# Reviewing a nanobody against a Nonomuraea ankyrin repeat domain-containing protein

The starting design is a 123-residue nanobody directed at an ankyrin repeat domain-containing protein from Nonomuraea, of which the sequence here may be one domain.

Target: MRHPGPFGFLLEGWEDRSVWGWDEGTGSWWAQLWRNDLPDDPVADAPHVGIGPLYGQHVSAVSGLVPLIAVATGETPDHIDQLLAEGMR

Starting design: EVQLVESGGGLVKPGGSLRLSCAASGRTSDIYTMAWFRQAPGKEREFVSAINRRGRTKYADSVKGRFTISRDNAKNSLYLQMNSLRAEDTAVYYCAARGRTSSSYEDRGKVYWGQGTLVTVSS

Structure prediction before any mutation:
């Protein structure tokens, strides 16, 4: 079963380039989110919130991303679940 | 494209040390975060350590204090100094690199992988 993506993440206060997806190499979901109110660092090119294997986390199911993003953004898990579903469109 | 080639694996006794290297070639201007992962037989590939272009590091709890990641941005090379090695450190070690986040949407977040180098810690 393939995991298409990457997918968008559109939340007020966060940049439209915020994105999430699946890494075949580790079998893990990941997310990379940028806040509108924080400066960009083009040398590091690091997201303001990084979730997943490059950040020391293994997330085997999309449902595991929801609480991690909720904590990082201050949103409710239900709202994050909606946003991830919308990003797949 | 980016190609990653690991070296420095081998057989070492418990308590010993080993230094891994990873050389990147190709479109190396696209390399940002670099990392080491490892995979023991029958297990999932697991995170060991990462370092971004500014030199900020992160380590798995199991290797903190024993392993040191470093990189040379001018040479596009990544290193892992492994000290106080244990039998449970036995694995194939993989170099990984993340491409630029401003790339095309399909390439955003893409991770490039090396072929791996075997580290065996055994009496």
């Amino acid at each position: 079963m393939r995991h298409p993506g990457p997918f968008g993440f559109l939340l007020e206060g966060w940049e439209d380039r915020s994105v999430w997806g699946w890494d075949e190499g580790t079998g893990s979901w990941w997310a990379q989110l940028w806040r509108n109110d924080l400066p960009d660092d083009p040398v590091a090119d690091a997201p303001h919130v990084g979730i997943g294997p490059l950040y020391g986390q293994h997330v085997s199911a999309v449902s595991g991303l929801v609480p991690l993003i909720a904590v990082a953004t201050g949103e409710t898990p239900d709202h994050i679940d909606q946003l991830l579903a919308e990003g797949m469109r | 494209e980016v190609q990653l080639v690991e070296s420095g694996g081998g057989l070492v006794k418990p308590g010993g040390s080993l230094r891994l290297s990873c050389a990147a070639s190709g479109r190396t201007s696209d390399i940002y975060t670099m990392a080491w992962f490892r995979q023991a037989p029958g297990k999932e590939r697991e995170f060991v350590s990462a370092i971004n272009r500014r030199g900020r590091t992160k380590y798995a709890d199991s290797v903190k204090g024993r392993f040191t990641i470093s990189r040379d941005n001018a040479k596009n090379s990544l290193y892992l100094q492994m000290n106080s090695l244990r039998a449970e450190d036995t694995a194939v070690y993989y170099c990984a690199a993340r491409g630029r986040t401003s790339s095309s949407y399909e390439d955003r977040g893409k991770v490039y992988w090396g072929q791996g180098t075997l580290v065996t810690v055994s009496s």

All structures and binding effects described here come from computation, not from laboratory measurement. Numbering runs sequentially along each chain, without an antibody scheme.

The binder's loops meet an acidic target loop: Arg54 in CDR2 pairs with target Asp41, while Tyr32 in CDR1 and Arg98 and Thr101 in CDR3 gather around target Asp45. Binder Phe37, Phe47, Lys58 and Val111 cover the more hydrophobic target stretch from Pro53 to Gly56, and framework Trp113 rests against target Gly25 and Thr26. Each step modifies the parent, the best design so far.

## Step 1: Arg98Asn/Tyr105Trp

The Arg98Asn/Tyr105Trp variant underperforms the parent in predicted binding. In the parent, Arg98 forms a salt bridge with target Asp45, hydrogen-bonds to its backbone and lies against target Leu54, while CDR3 Tyr105 grazes target Pro6. The variant cannot be placed reliably, and neither substitution can be blamed alone.

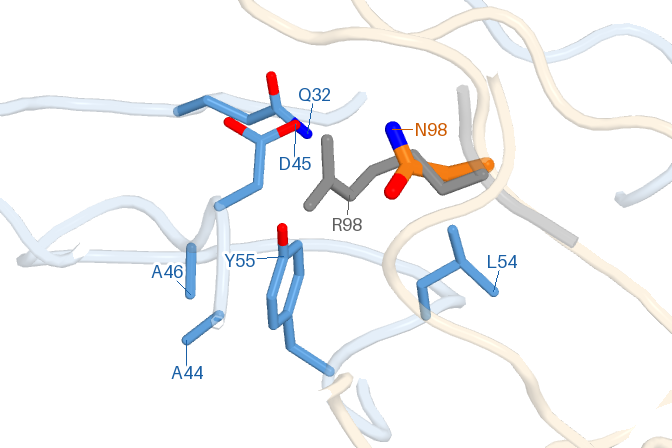
Arg98Asn near target Asp45 and Leu54, with the old side chain gray, the new one orange and target residues blue. Each close-up shows one of several predicted models, with close polar atoms joined by dashes; the text counts only contacts that most of the models share.

## Step 2: Arg98Thr

Under Arg98Thr, computed affinity moves downward. Threonine is short and branched, so it may fail to fill the space arginine spans between target Asp45 and Leu54. The variant has no dependable pose to confirm this, and the starting design remains the parent.

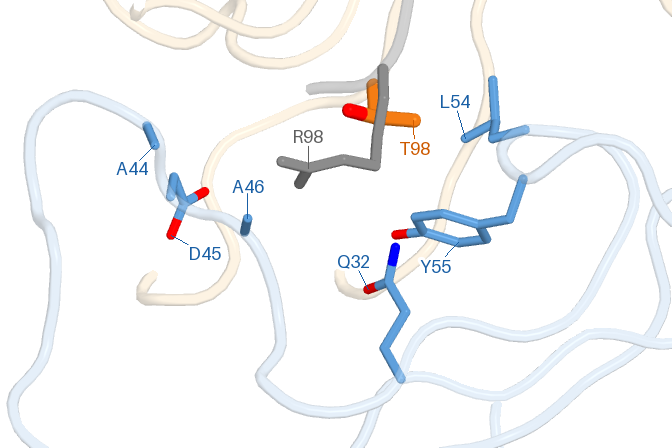
Arg98Thr near target Gln32, Asp45 and Leu54.

## Step 3: Thr33Met/Val111Ile

Bearing Thr33Met/Val111Ile, the binder is predicted to bind far more strongly, and it becomes the parent. In CDR1, Thr33 has no consistent partner, whereas methionine reaches target Leu54 and Tyr55. In CDR3, Ile111 keeps valine's contact with target Leu54 and adds target Asp23. Both plausibly bury more surface around that leucine, though this step cannot divide the credit.

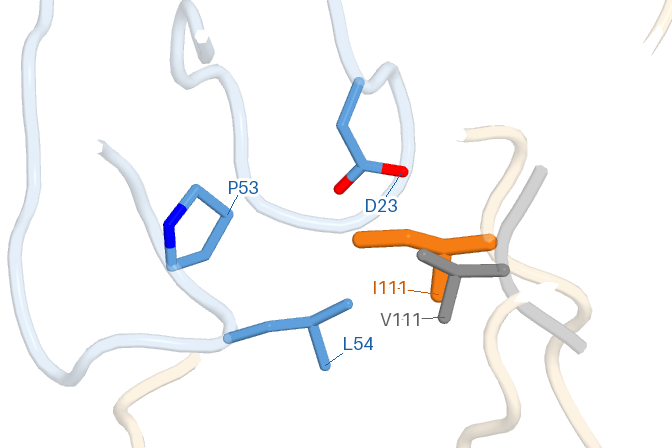
Val111Ile beside target Asp23, Pro53 and Leu54.

## Step 4: Tyr32Val/Gly109Leu

If you make Tyr32Val/Gly109Leu, modelled binding goes down. Valine keeps the tyrosine's contact with target Asp45 but loses target Val43. In CDR3, Gly109 only brushes target Trp30 and Gln32, while leucine packs against both and target Val19. Elsewhere, binder Tyr105 settles onto target Pro6, but binder Trp113 loses its hydrogen bond and packing with target Asp23. The added packing apparently does not cover the losses.

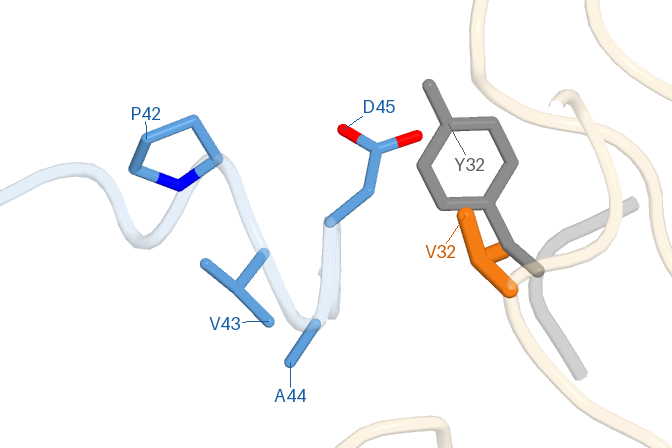
Tyr32Val near target Val43 and Asp45.

## Step 5: Arg54Leu/Thr101Leu

Predicted binding of the Arg54Leu/Thr101Leu variant falls far short of the parent's. Binder Arg54 forms a salt bridge with target Asp41, and Thr101 hydrogen-bonds to target Asp45 through both backbone and side chain. Leucine side chains offer these carboxylates no polar partner, a likely cost, although no reliable pose emerges.

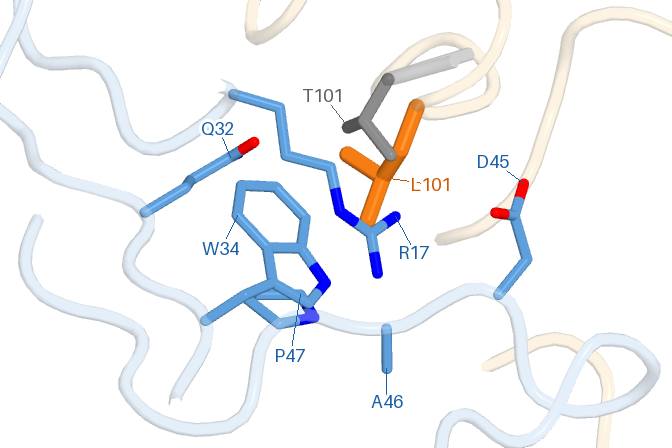
Thr101Leu near target Arg17, Trp34 and Asp45.

## Step 6: Arg98Gln

Under Arg98Gln, predicted affinity moves upward, and the substitution is carried forward. Glutamine gives up arginine's bonds to target Asp45 and only skims target Trp30, Gln32 and Leu54. Binder Tyr32, however, gains packing on target Ala46 and Pro47 and a hydrogen bond to target Tyr55.

There are costs too: binder Glu44 loses its hydrogen bond to target His58, and Thr101 loses target Trp34 and its backbone bond to Asp45. The benefit probably lies in how the interface resettles, which a neutral side chain longer than asparagine or threonine may allow.

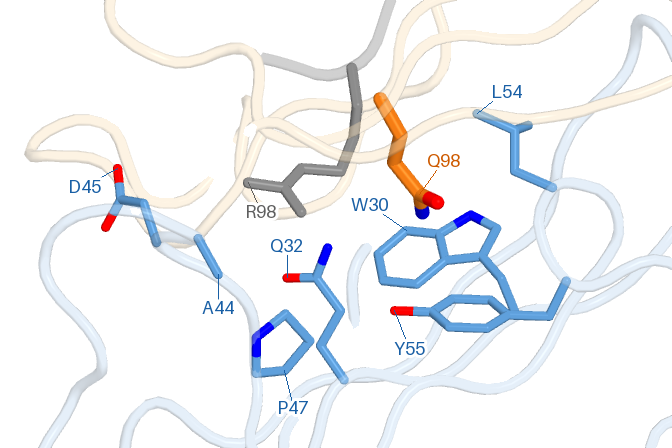
Arg98Gln among target Trp30, Gln32, Asp45 and Leu54.

## Step 7: Arg54Trp/Ile111Asn

With Arg54Trp/Ile111Asn, the binder is expected to bind far less strongly. Tryptophan removes the charge facing target Asp41, and asparagine puts a polar amide where isoleucine lies against target Asp23, Pro53 and Leu54. Either could hurt, and the variant's placement is too uncertain to say which.

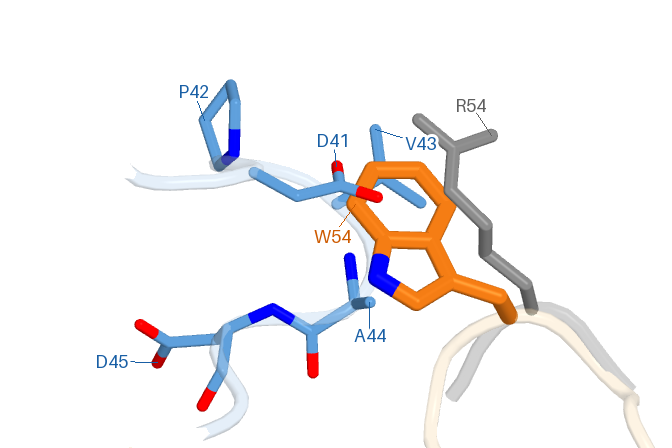
Arg54Trp near target Asp41, Val43 and Ala44, with the variant laid onto the parent's pose.

## Step 8: Arg53Leu/Gln98Arg

If you make Arg53Leu/Gln98Arg, computed binding drops steeply. In the parent, CDR2 Arg53 hydrogen-bonds to the backbone of target Val43 and forms a salt bridge with target Asp45; leucine's side chain can do neither. Replacing the lightly engaged Gln98 also reverses step 6. Both may contribute, but there is no trustworthy pose to inspect.

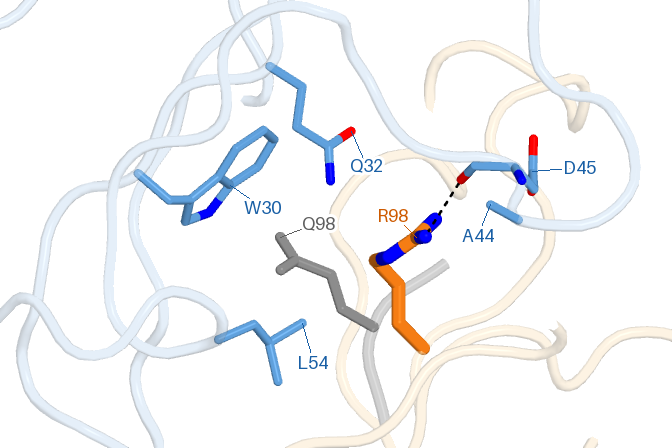
Gln98Arg near target Trp30, Gln32, Asp45 and Leu54.

## Step 9: Gly109Ile

The Gly109Ile variant trails the parent in modelled binding. Glycine sits just within reach of target Trp30 and Gln32, yet isoleucine finds no steady contact. Binder Tyr32 gains target Gln32 but loses its bond to target Tyr55, binder Tyr105 leaves target Pro6, and binder Arg100 approaches the like-charged target Arg17. Together with step 4, this suggests that bulk at 109 disturbs contacts elsewhere.

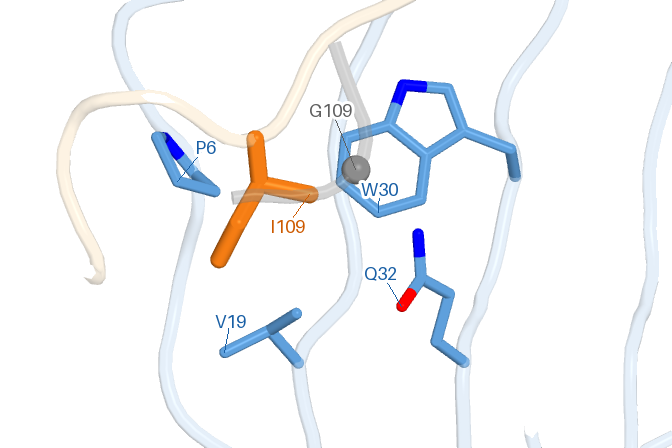
Gly109Ile near target Val19, Trp30 and Gln32.

## Step 10: Met33Thr

Under Met33Thr, predicted affinity moves sharply downward. Threonine still meets target Leu54 but lacks methionine's contact with target Tyr55. This reversion isolates one half of step 3 and shows that Met33 matters in the current parent, probably because it spans both residues.

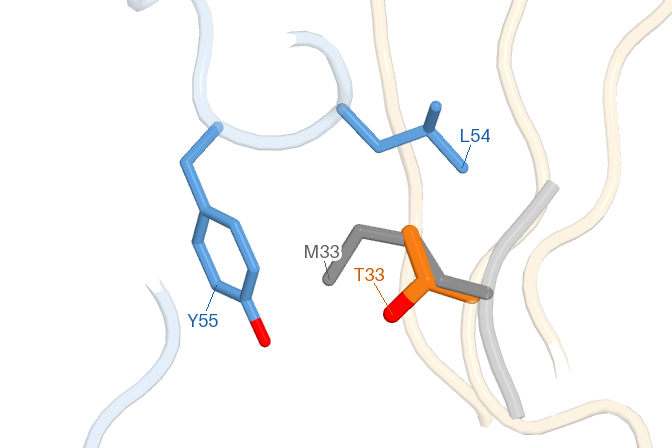
Met33Thr beside target Leu54 and Tyr55.

## Step 11: Met33Tyr

Bearing Met33Tyr, the binder is modelled to bind far more weakly. Its position on the target is unresolved. A rigid ring with a hydroxyl may not fit where flexible methionine lies against target Leu54 and Tyr55, so size alone seems insufficient.

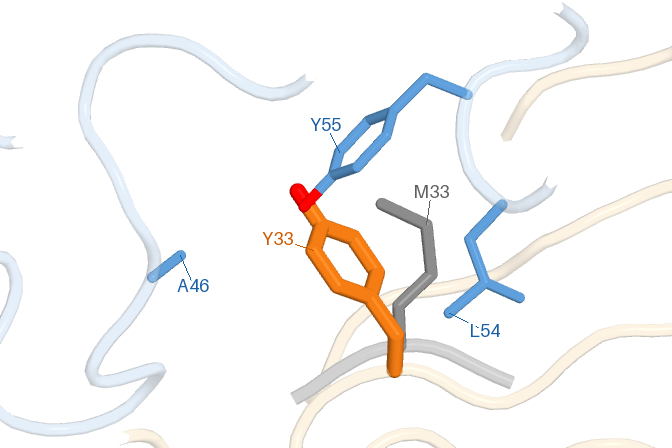
Met33Tyr near target Ala46, Leu54 and Tyr55.

## Step 12: Tyr32Arg/Arg100Met

If you make Tyr32Arg/Arg100Met, expected binding goes down. Arg32 takes over the salt bridge to target Asp45 from CDR3 Arg100, while Met100 takes over Tyr32's packing on target Ala46 and Pro47 and also touches target Trp34. The exchange is incomplete: the tyrosine's bond to target Tyr55 disappears, and binder Arg53 loses target Ala44 and Asp45, salt bridge included. Those losses may explain the decline.

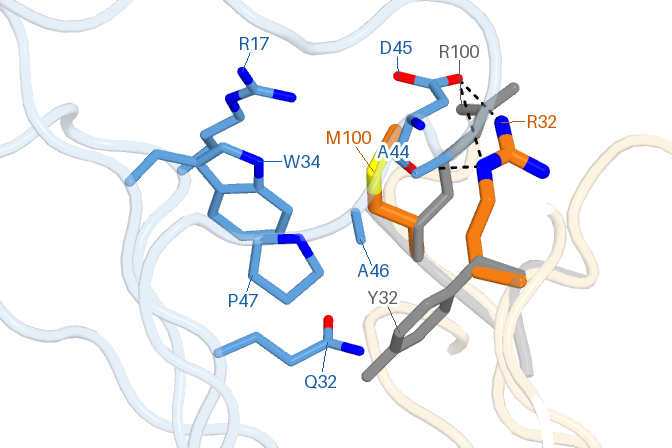
Tyr32Arg/Arg100Met near target Trp34, Asp45, Ala46 and Pro47.

## Step 13: Met33Gly/Thr101Ile

The Met33Gly/Thr101Ile variant underperforms the parent in computed binding. Glycine loses target Tyr55 and scarcely reaches target Leu54, which gains binder Gln98 but loses binder Phe37. Ile101 rests on target Arg17 as threonine does. Thinner hydrophobic packing is a likely cause, but the contacts do not explain why the loss is smaller than with Met33Thr.

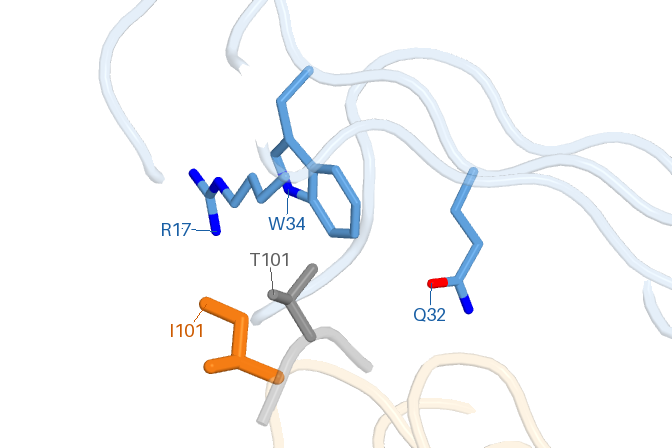
Thr101Ile near target Arg17, Gln32 and Trp34.

## Step 14: Arg53Asn

Under Arg53Asn, modelled affinity declines. Asparagine preserves the hydrogen bond to the backbone of target Val43, but not the packing on target Ala44 and Asp45 or the salt bridge to the latter. Arginine's reach and charge therefore appear useful beyond that hydrogen bond.

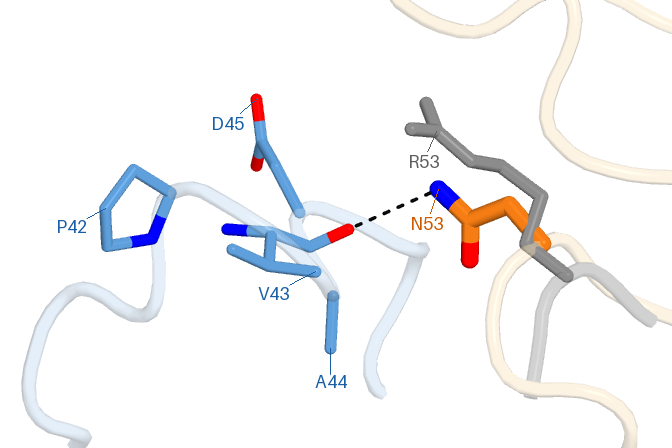
Arg53Asn beside target Val43, Ala44 and Asp45.

## Step 15: Ser29Asn

Bearing Ser29Asn, the binder is predicted to bind about as strongly as the parent, which is retained. CDR1 Ser29 only grazes target Asp45, and asparagine has no stable partner, consistent with a peripheral position. Binder Thr101 also loses target Arg17 at no evident cost.

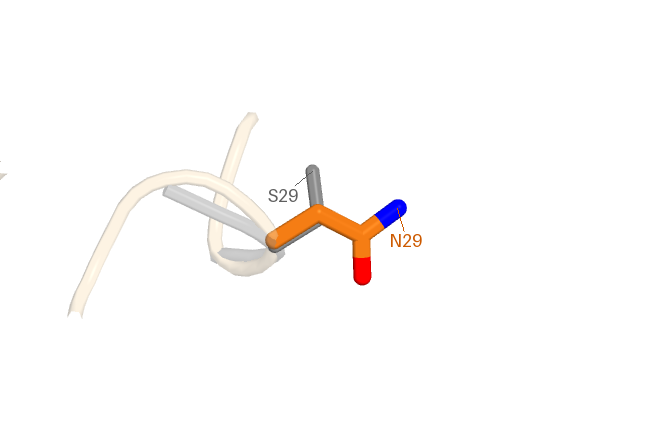
Ser29Asn, with no target residue close enough to be drawn.

## Step 16: Ala35Ile/Lys110Leu

If you make Ala35Ile/Lys110Leu, predicted binding goes far down. CDR1 Ala35 sits against target Leu54, while CDR3 Lys110 has only glancing contact with target Trp30. Isoleucine may crowd a snug site, but without a credible pose or separate variants, losing the lysine cannot be ruled out as the cause.

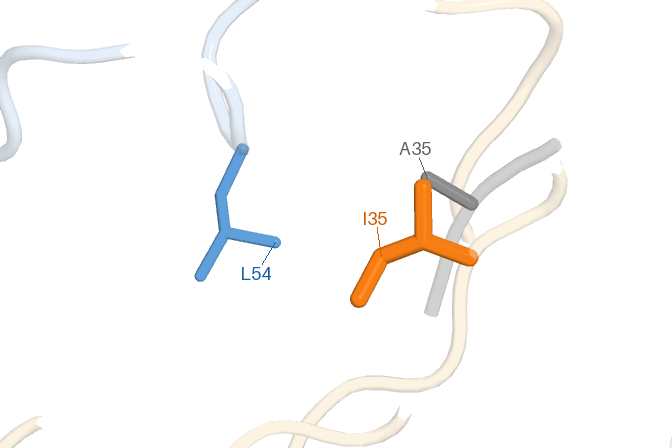
Ala35Ile beside target Leu54.

## Step 17: Arg100Asn/Ile111Tyr

The Arg100Asn/Ile111Tyr variant falls behind the parent in predicted binding. Asn100 replaces the salt bridge to target Asp45 with hydrogen bonds and touches target Trp34. Tyr111 keeps isoleucine's partners and adds target Trp30, while binder Thr101 leaves target Arg17. The lost charge or the bulkier ring may outweigh the new contacts.

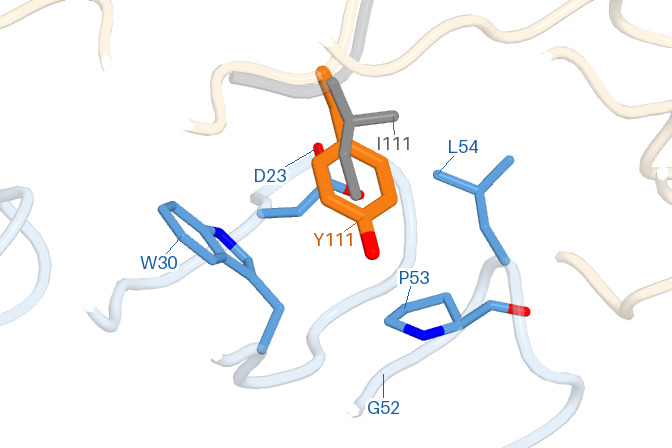
Ile111Tyr among target Asp23, Trp30, Pro53 and Leu54.

## Step 18: Tyr105Met

Under Tyr105Met, computed affinity hardly moves, and the parent stays. Tyrosine packs against target Pro6 and hydrogen-bonds to its backbone, whereas methionine merely brushes it. That contact seems to contribute little.

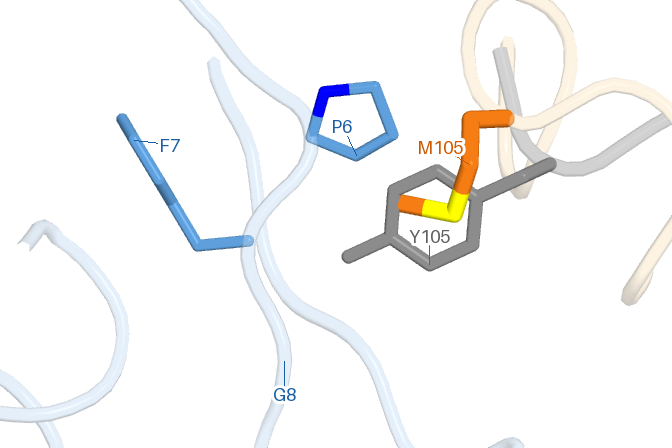
Tyr105Met near target Pro6, Phe7 and Gly8.

## Step 19: Met33Tyr/Thr101Glu

Carrying Met33Tyr/Thr101Glu, the binder is expected to bind far less strongly. No convincing pose is found. Tyrosine again replaces the methionine on target Leu54 and Tyr55, a substitution that causes a large loss alone in step 11. The effect of glutamate, where Thr101 meets target Arg17, therefore remains unknown.

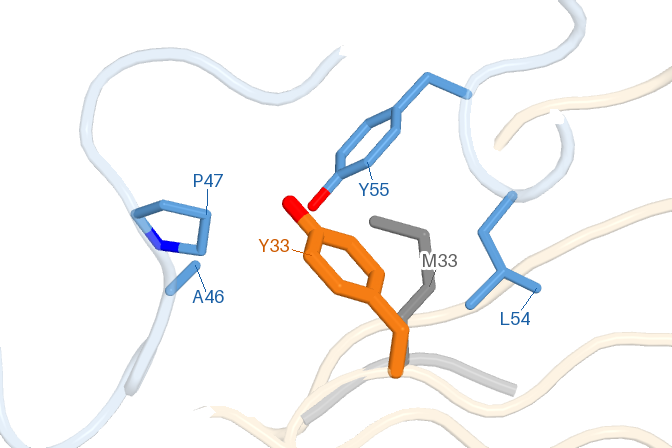
Met33Tyr near target Ala46, Pro47, Leu54 and Tyr55.

## Thr33Met/Arg98Gln/Val111Ile and what the target wants

The best design is the one from step 6. It carries Thr33Met/Arg98Gln/Val111Ile and is predicted to bind far better than the start, with a confidently modelled interface.

Final design: EVQLVESGGGLVKPGGSLRLSCAASGRTSDIYMMAWFRQAPGKEREFVSAINRRGRTKYADSVKGRFTISRDNAKNSLYLQMNSLRAEDTAVYYCAAQGRTSSSYEDRGKIYWGQGTLVTVSS

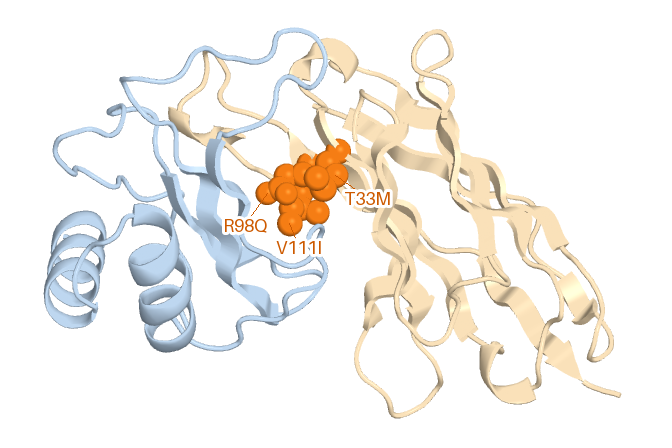
The whole final complex, with the target pale blue, the binder pale orange and the side chains that differ from the start as orange spheres.

The predictions favor closely fitted nonpolar side chains around target Leu54 and Tyr55. Binder Met33 has the clearest support, since threonine and tyrosine both fare far worse. Binder Ala35, Phe37, Phe47 and Ile111 complete the patch, with Trp113 on target Asp23, Gly25 and Thr26, though none of these is tested alone.

At the acidic loop, they favor binder Arg54 facing target Asp41, and binder Arg53 and Arg100 facing target Asp45; only Arg53 is tested in isolation. Binder position 98 is the exception, where glutamine beats arginine despite giving up a salt bridge. In that arrangement, binder Tyr32 links the acidic loop to target Tyr55.

The predictions argue against short side chains at binder position 98, bulk at Gly109 and, from paired substitutions only, hydrophobic replacements for the interface arginines. Binder positions 29 and 105 tolerate the single substitutions tried. Extra contacts alone are a poor guide, because a larger side chain can gain neighbors while the rest of the interface loses them.